Side-chain replacements in a minibinder against a bacterial DUF7661 domain-containing protein

The target was a bacterial DUF7661 domain-containing protein, with this sequence: MKALRFDVFGRRVLIAASKNGWVTFYLGDDGKRRSAPDIVVPPDIPESGIAQYLDDICHEWATEHHPSVKQLD

The starting design was a 90-residue minibinder: MSRRYRPARRRFRRLLKKYIGLSQKAVDEVDRRIAAYVEEKAAAGDLNPPDEDVDAVVDEVVALQASKVSNVERFYYFLKMMARALLKLA

A model of the two together, with the target as the first chain:
Amino acid sequence: MKALRFDVFGRRVLIAASKNGWVTFYLGDDGKRRSAPDIVVPPDIPESGIAQYLDDICHEWATEHHPSVKQLD
Amino acid sequence: MSRRYRPARRRFRRLLKKYIGLSQKAVDEVDRRIAAYVEEKAAAGDLNPPDEDVDAVVDEVVALQASKVSNVERFYYFLKMMARALLKLA
């Protein structure tokens, strides 16, 4: 399963490909994943567009220290 | 409602245009209906309703706007995200 990691305004989020589109998880400091049902990525958003989509959707989380979404891998 | 709720609603109105391509009138209608749902749930203390409950309001909105949307599947998932995001900020 292909998986991409993002820093979403200070929160680490894993976006994994599945047969039904994108599945989302929060990653803890210990690397353990927890389901992230509050982050929904439409299946036709391309991999290259996920960072911008997360930035747009979650921008209420932006701070001076974390002003934008960054892809980690 | 948190301080971030109204700014988030304004952002989602722009994003409905960006990702779904709705007219301003359709954006107003979608925003009004989704916000009414979220505010009703917040008043009832039900900020993490089950997917079936959220799906029902999303289905309603999609049905009303379907003729105005070229990518109905994306619209459905986007509305789920919008509802969940606003519920978190309610």

The site centred on a target loop, from D38 to D44, and a helical stretch carrying Y53, D56, I57 and E60, so it mixed hydrophobic side chains with acidic ones. The binder faced it with helices 1 and 4. All structures and binding effects here were computed, not measured, and may be mistaken. Each design was compared with its parent, the best design up to that point.

We begin with P7D, for which the predicted binding was weaker than the parent's. The proline, in binder helix 1, had only grazed target E60, and the aspartate made no lasting contact. Binder R4 and A8 also lost their packing against E60, and binder F12 left target I57. An added negative charge may have been unwelcome so near an acidic surface.

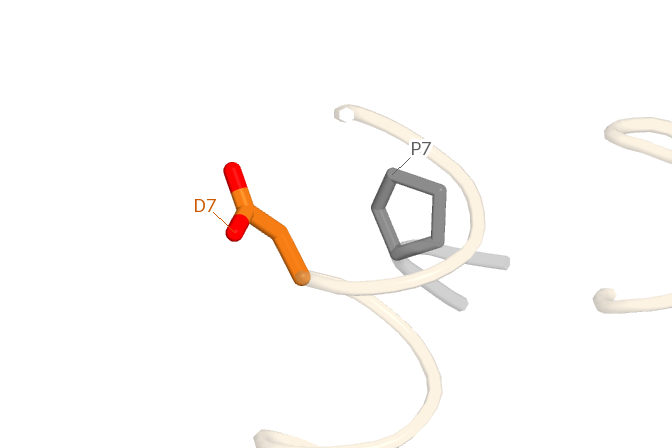
P7D, with no target residue near enough to draw; close-ups show the old side chain in gray, the new one in orange and any target residues in blue. Only one of the repeated predictions is pictured each time, with dashes for its possible hydrogen bonds; the description keeps to bonds found in a majority of the models.

For this binder, K18F+N71S+Y77R was predicted to hinder binding severely. In the parent, binder K18 had formed a salt bridge with target D56, loop residue N71 had hydrogen-bonded to target D44, and Y77 had rested on target V40, P42 and P43. The variant could not be placed reliably on the target, so its contacts were unknown, and no single replacement could be blamed.

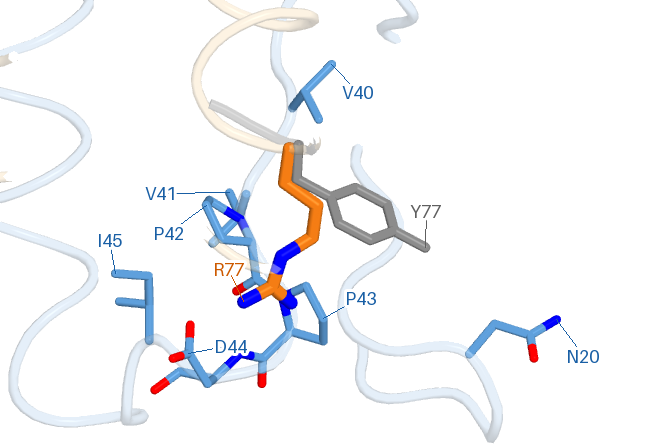
Y77R, with the variant laid onto the parent's pose, near target N20 and V40 through I45.

With R74F included, the binder was expected to outbind its parent by a wide margin. The arginine, in helix 4, had lain against target P42 and D44 and formed a salt bridge with the latter. The phenylalanine packed against P42 and Y53 instead, and the pose shifted. A ring probably suited that proline and tyrosine surface well enough to outweigh the lost charge pair. R74F was carried forward.

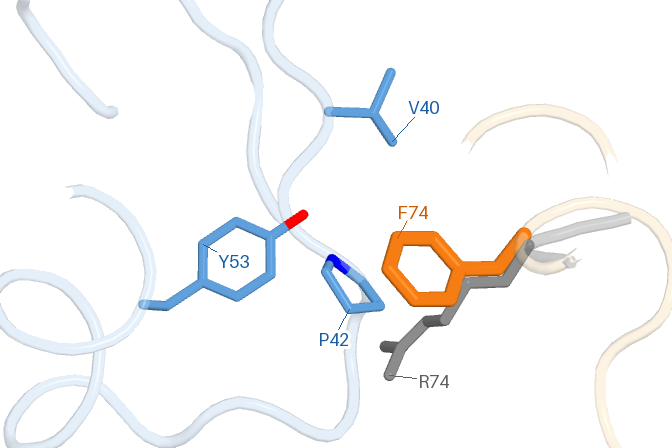
R74F, with the old binder laid onto the new pose, beside target V40, P42 and Y53.

Next came A85K, and the prediction was improved binding. Farther along helix 4, the alanine had scarcely reached target E60. The lysine formed a salt bridge with it and a hydrogen bond to the backbone of target I57, while binder F74 gained packing against target V40 and V41. Length and positive charge together plausibly explained the gain, and A85K joined the parent.

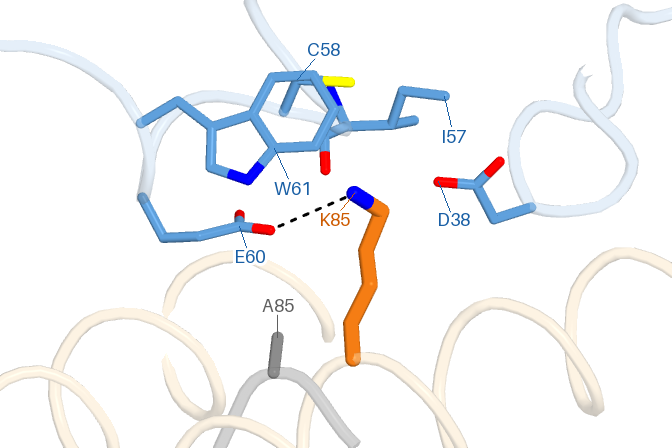
A85K among target D38, I57, C58, E60 and W61.

F12V+Y77V+L89G hindered binding in the calculations. At binder position 77, valine still lay against target V40, as tyrosine had. But V12 gave up the phenylalanine's faint touch on target I57, G89 lost the leucine's packing on target E60, and binder R11 lost its salt bridge to E60. Smaller side chains may have loosened the fit, though their separate effects could not be resolved.

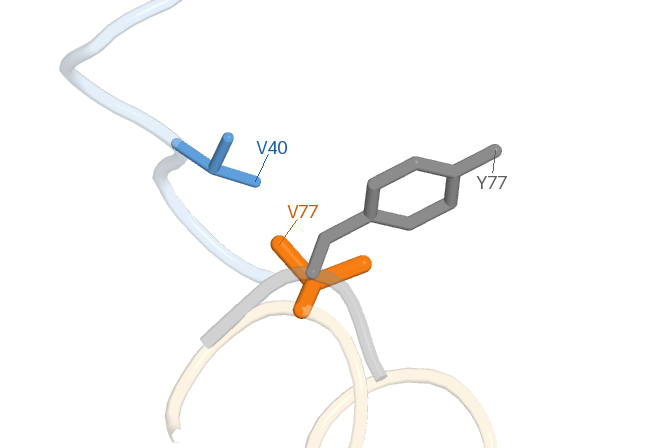
Y77V beside target V40.

Carrying K88R, the binder was predicted to track its parent closely. Although K88, near the end of helix 4, had engaged the target in the starting design, it had no persistent contact in this parent. The arginine only brushed target D38, so exchanging one positive side chain for another apparently mattered little here. The lysine stayed.

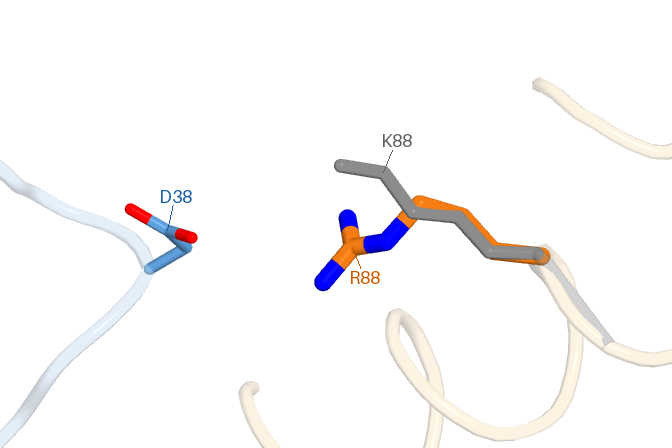
K88R beside target D38.

For K18M, the computed verdict was essentially unchanged binding. The lysine in helix 1 had formed a salt bridge with target D56, which the uncharged methionine merely skimmed. Exposed charge pairs often contribute little because water competes for both partners, and that may have applied here. The parent was retained.

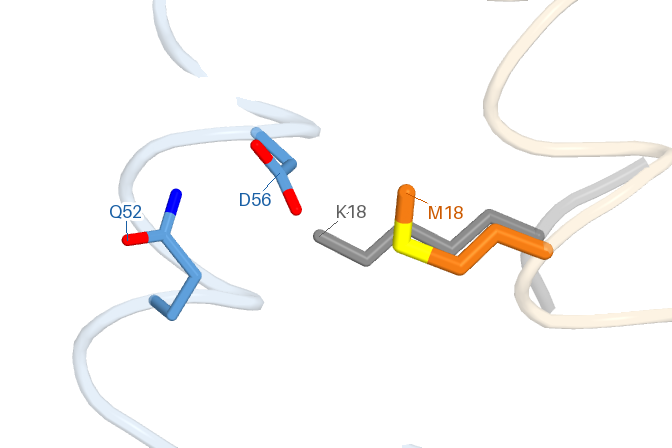
K18M near target Q52 and D56.

In this binder, F78I was modelled as hindering binding. The phenylalanine in helix 4 had made only glancing contact with target Y53 and I57, and the isoleucine kept just the touch on I57. Elsewhere, binder R11 lost its polar links to target D56 and E60, and binder F74 came off target V40. The ring may have helped seat its neighbours, since its own contacts hardly explained the loss.

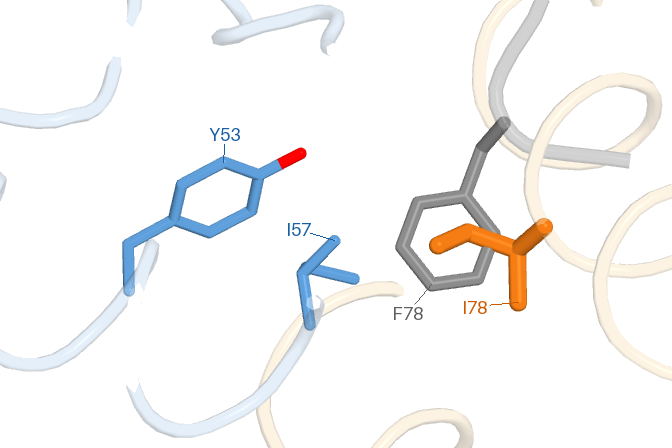
F78I beside target Y53 and I57.

As long as R11T was present, the binder was expected to fall far short of its parent. From helix 1, the arginine had hydrogen-bonded to the backbone of target D56, leaned on H59 and formed a salt bridge with E60. Threonine managed only a light touch on D56, and binder L89 also lost its packing on target E60. A short, neutral side chain presumably lacked both the reach and the charge for this spot.

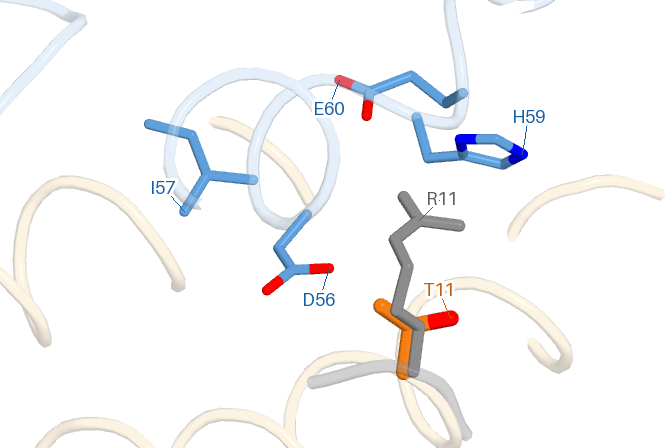
R11T with target D56, I57, H59 and E60.

With R4H, predicted binding came out about level with the parent's. The arginine, early in helix 1, had donated a hydrogen bond to the backbone of target E60, whereas the histidine hardly met that residue. That bond therefore seemed dispensable, in contrast to the contacts of binder R11. The replacement was not kept.

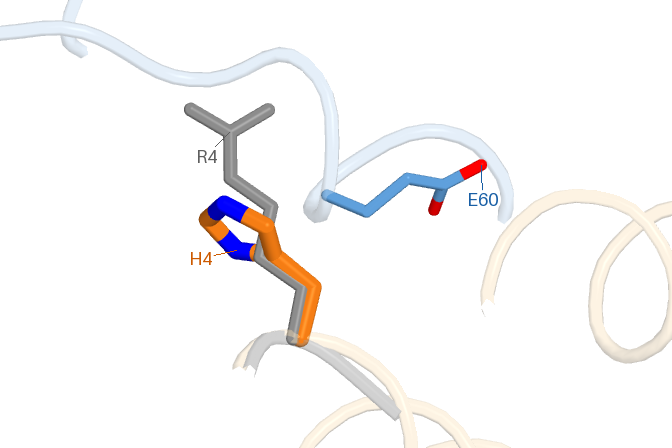
R4H beside target E60.

L15I+M81R+K85Y was predicted to hurt binding badly. Binder I15 kept the leucine's contact with target I57 but lost D56. Where M81 had packed against target D38, I39 and I57, the arginine bonded to the backbones of D38 and I57, paired with E60 and lay against W61. Binder Y85 rested on target E60 without the lysine's salt bridge or hydrogen bond. The pose shifted, and binder R11 and K18 lost their salt bridges. The new polar contacts apparently could not repay the disruption, but no replacement was tested alone.

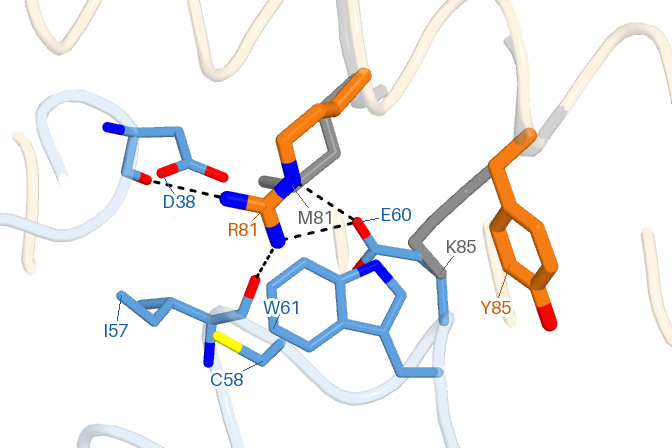
M81R and K85Y, with the old binder laid onto the new pose, among target D38, I57, C58, E60 and W61.

With P50S in place, the binder was expected to perform much like its parent. This position lay in a binder loop, and neither proline nor serine held a contact with the target. Any flexibility the serine added seemed to matter little, and the proline remained.

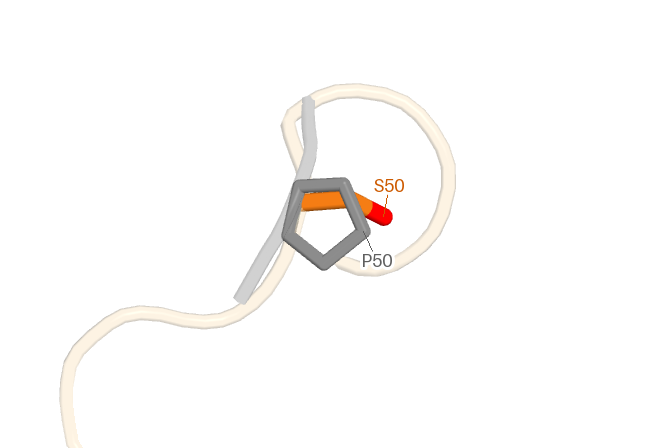
P50S, with no target residue close enough to be drawn.

For E60Q+Y77E+A83L, the prediction was stronger binding than the parent's. The binder's own position 60, in helix 3, and position 83, in helix 4, had no sustained target contact before or after. Binder E77 lay against target V40 as the tyrosine had, and binder R11 lost its hydrogen bond to the backbone of target D56. These contacts did not explain the gain, and no one replacement could take the credit. All three were carried forward.

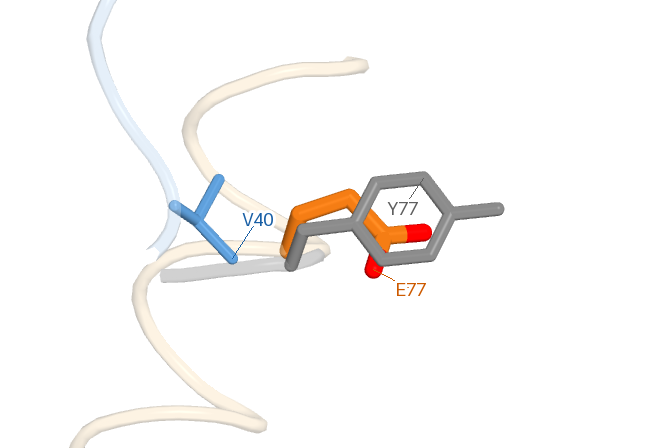
Y77E beside target V40.

For this binder, Y19F was computed to be neutral for binding. The tyrosine in helix 1 had packed against target Y53 and D56 and hydrogen-bonded to D56. Lacking the hydroxyl, phenylalanine settled against target P42, I45 and Y53. Binder K18 lost its salt bridge to target D56, while binder R11 gained contact with that residue. The gains and losses may have cancelled, and the tyrosine was kept.

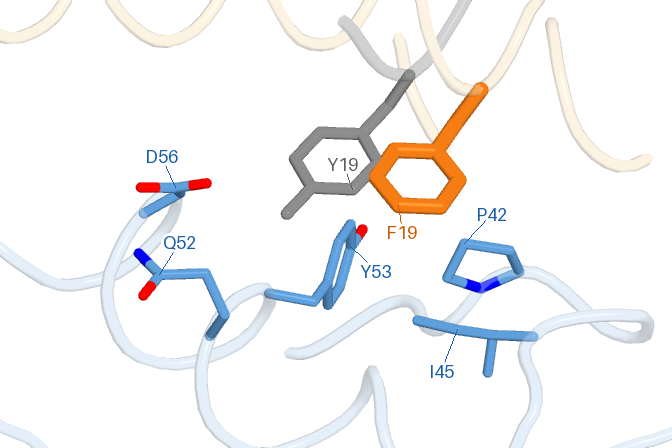
Y19F among target P42, I45, Q52, Y53 and D56.

With K85R included, the binder was predicted to keep pace with its parent. Arginine preserved the salt bridge to target E60, traded the backbone hydrogen bond at target I57 for one at D38, and added a salt bridge to D38 and packing on C58. The extra contacts brought no clear benefit, suggesting that either long, positive side chain would serve. The parent kept its lysine.

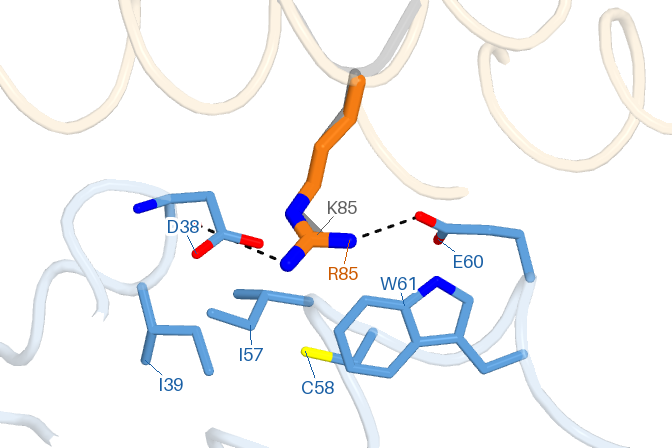
K85R among target D38, I39, I57, C58, E60 and W61.

For K85H, modelled binding was much weaker than the parent's. The histidine hydrogen-bonded to target E60 and the backbone of D38, and packed against I57, C58, E60 and W61. Yet the lysine's salt bridge was gone, and binder F74 lost its packing on target V40, V41 and P43. A shorter, mostly neutral ring may have sacrificed the charge pair while also unsettling helix 4.

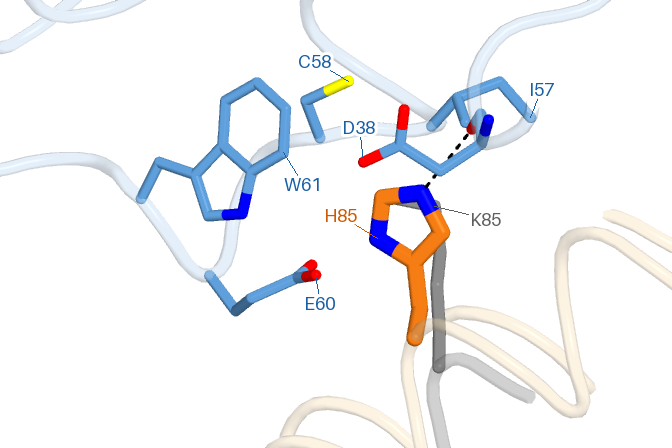
K85H among target D38, I57, C58, E60 and W61.

The best design overall was therefore E60Q+R74F+Y77E+A83L+A85K, which had a confidently modelled interface and was predicted to bind far better than the start. Its sequence was: MSRRYRPARRRFRRLLKKYIGLSQKAVDEVDRRIAAYVEEKAAAGDLNPPDEDVDAVVDQVVALQASKVSNVEFFYEFLKMMLRKLLKLA

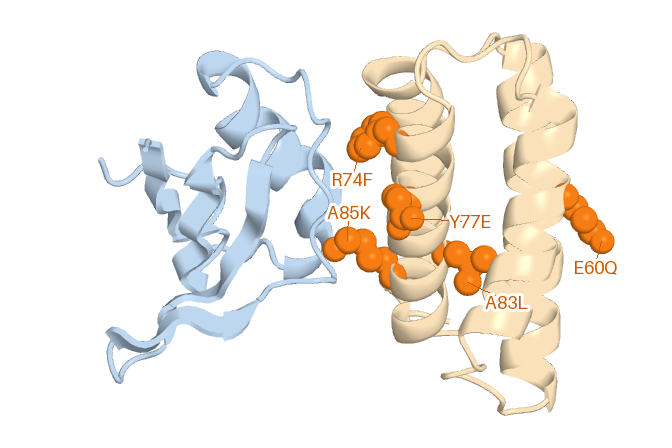
The whole final complex, with the target in pale blue, the binder in pale orange and the side chains that differ from the start as orange spheres.

So what did this target want from a binder? The predictions favored a hydrophobic ring at binder position 74, against target Y53 and the loop from V40 to P43. They favored a long, positive side chain at position 85, either lysine or arginine, within reach of target E60. They also strongly preferred arginine to threonine at position 11, beside target H59, and more moderately phenylalanine to isoleucine at 78. Binder L15, M81 and L89 supplied further packing, although they were only ever replaced in combinations, and either tyrosine or phenylalanine served at position 19.

The predictions tolerated the single replacements tried at binder positions 4, 18, 50 and 88. They argued against aspartate at 7, histidine at 85, and shrinking 12, 77 and 89 together. Above all, they favored covering the target's hydrophobic patch while keeping long, positive side chains near its E60, and added contacts did not make up for disturbing that arrangement.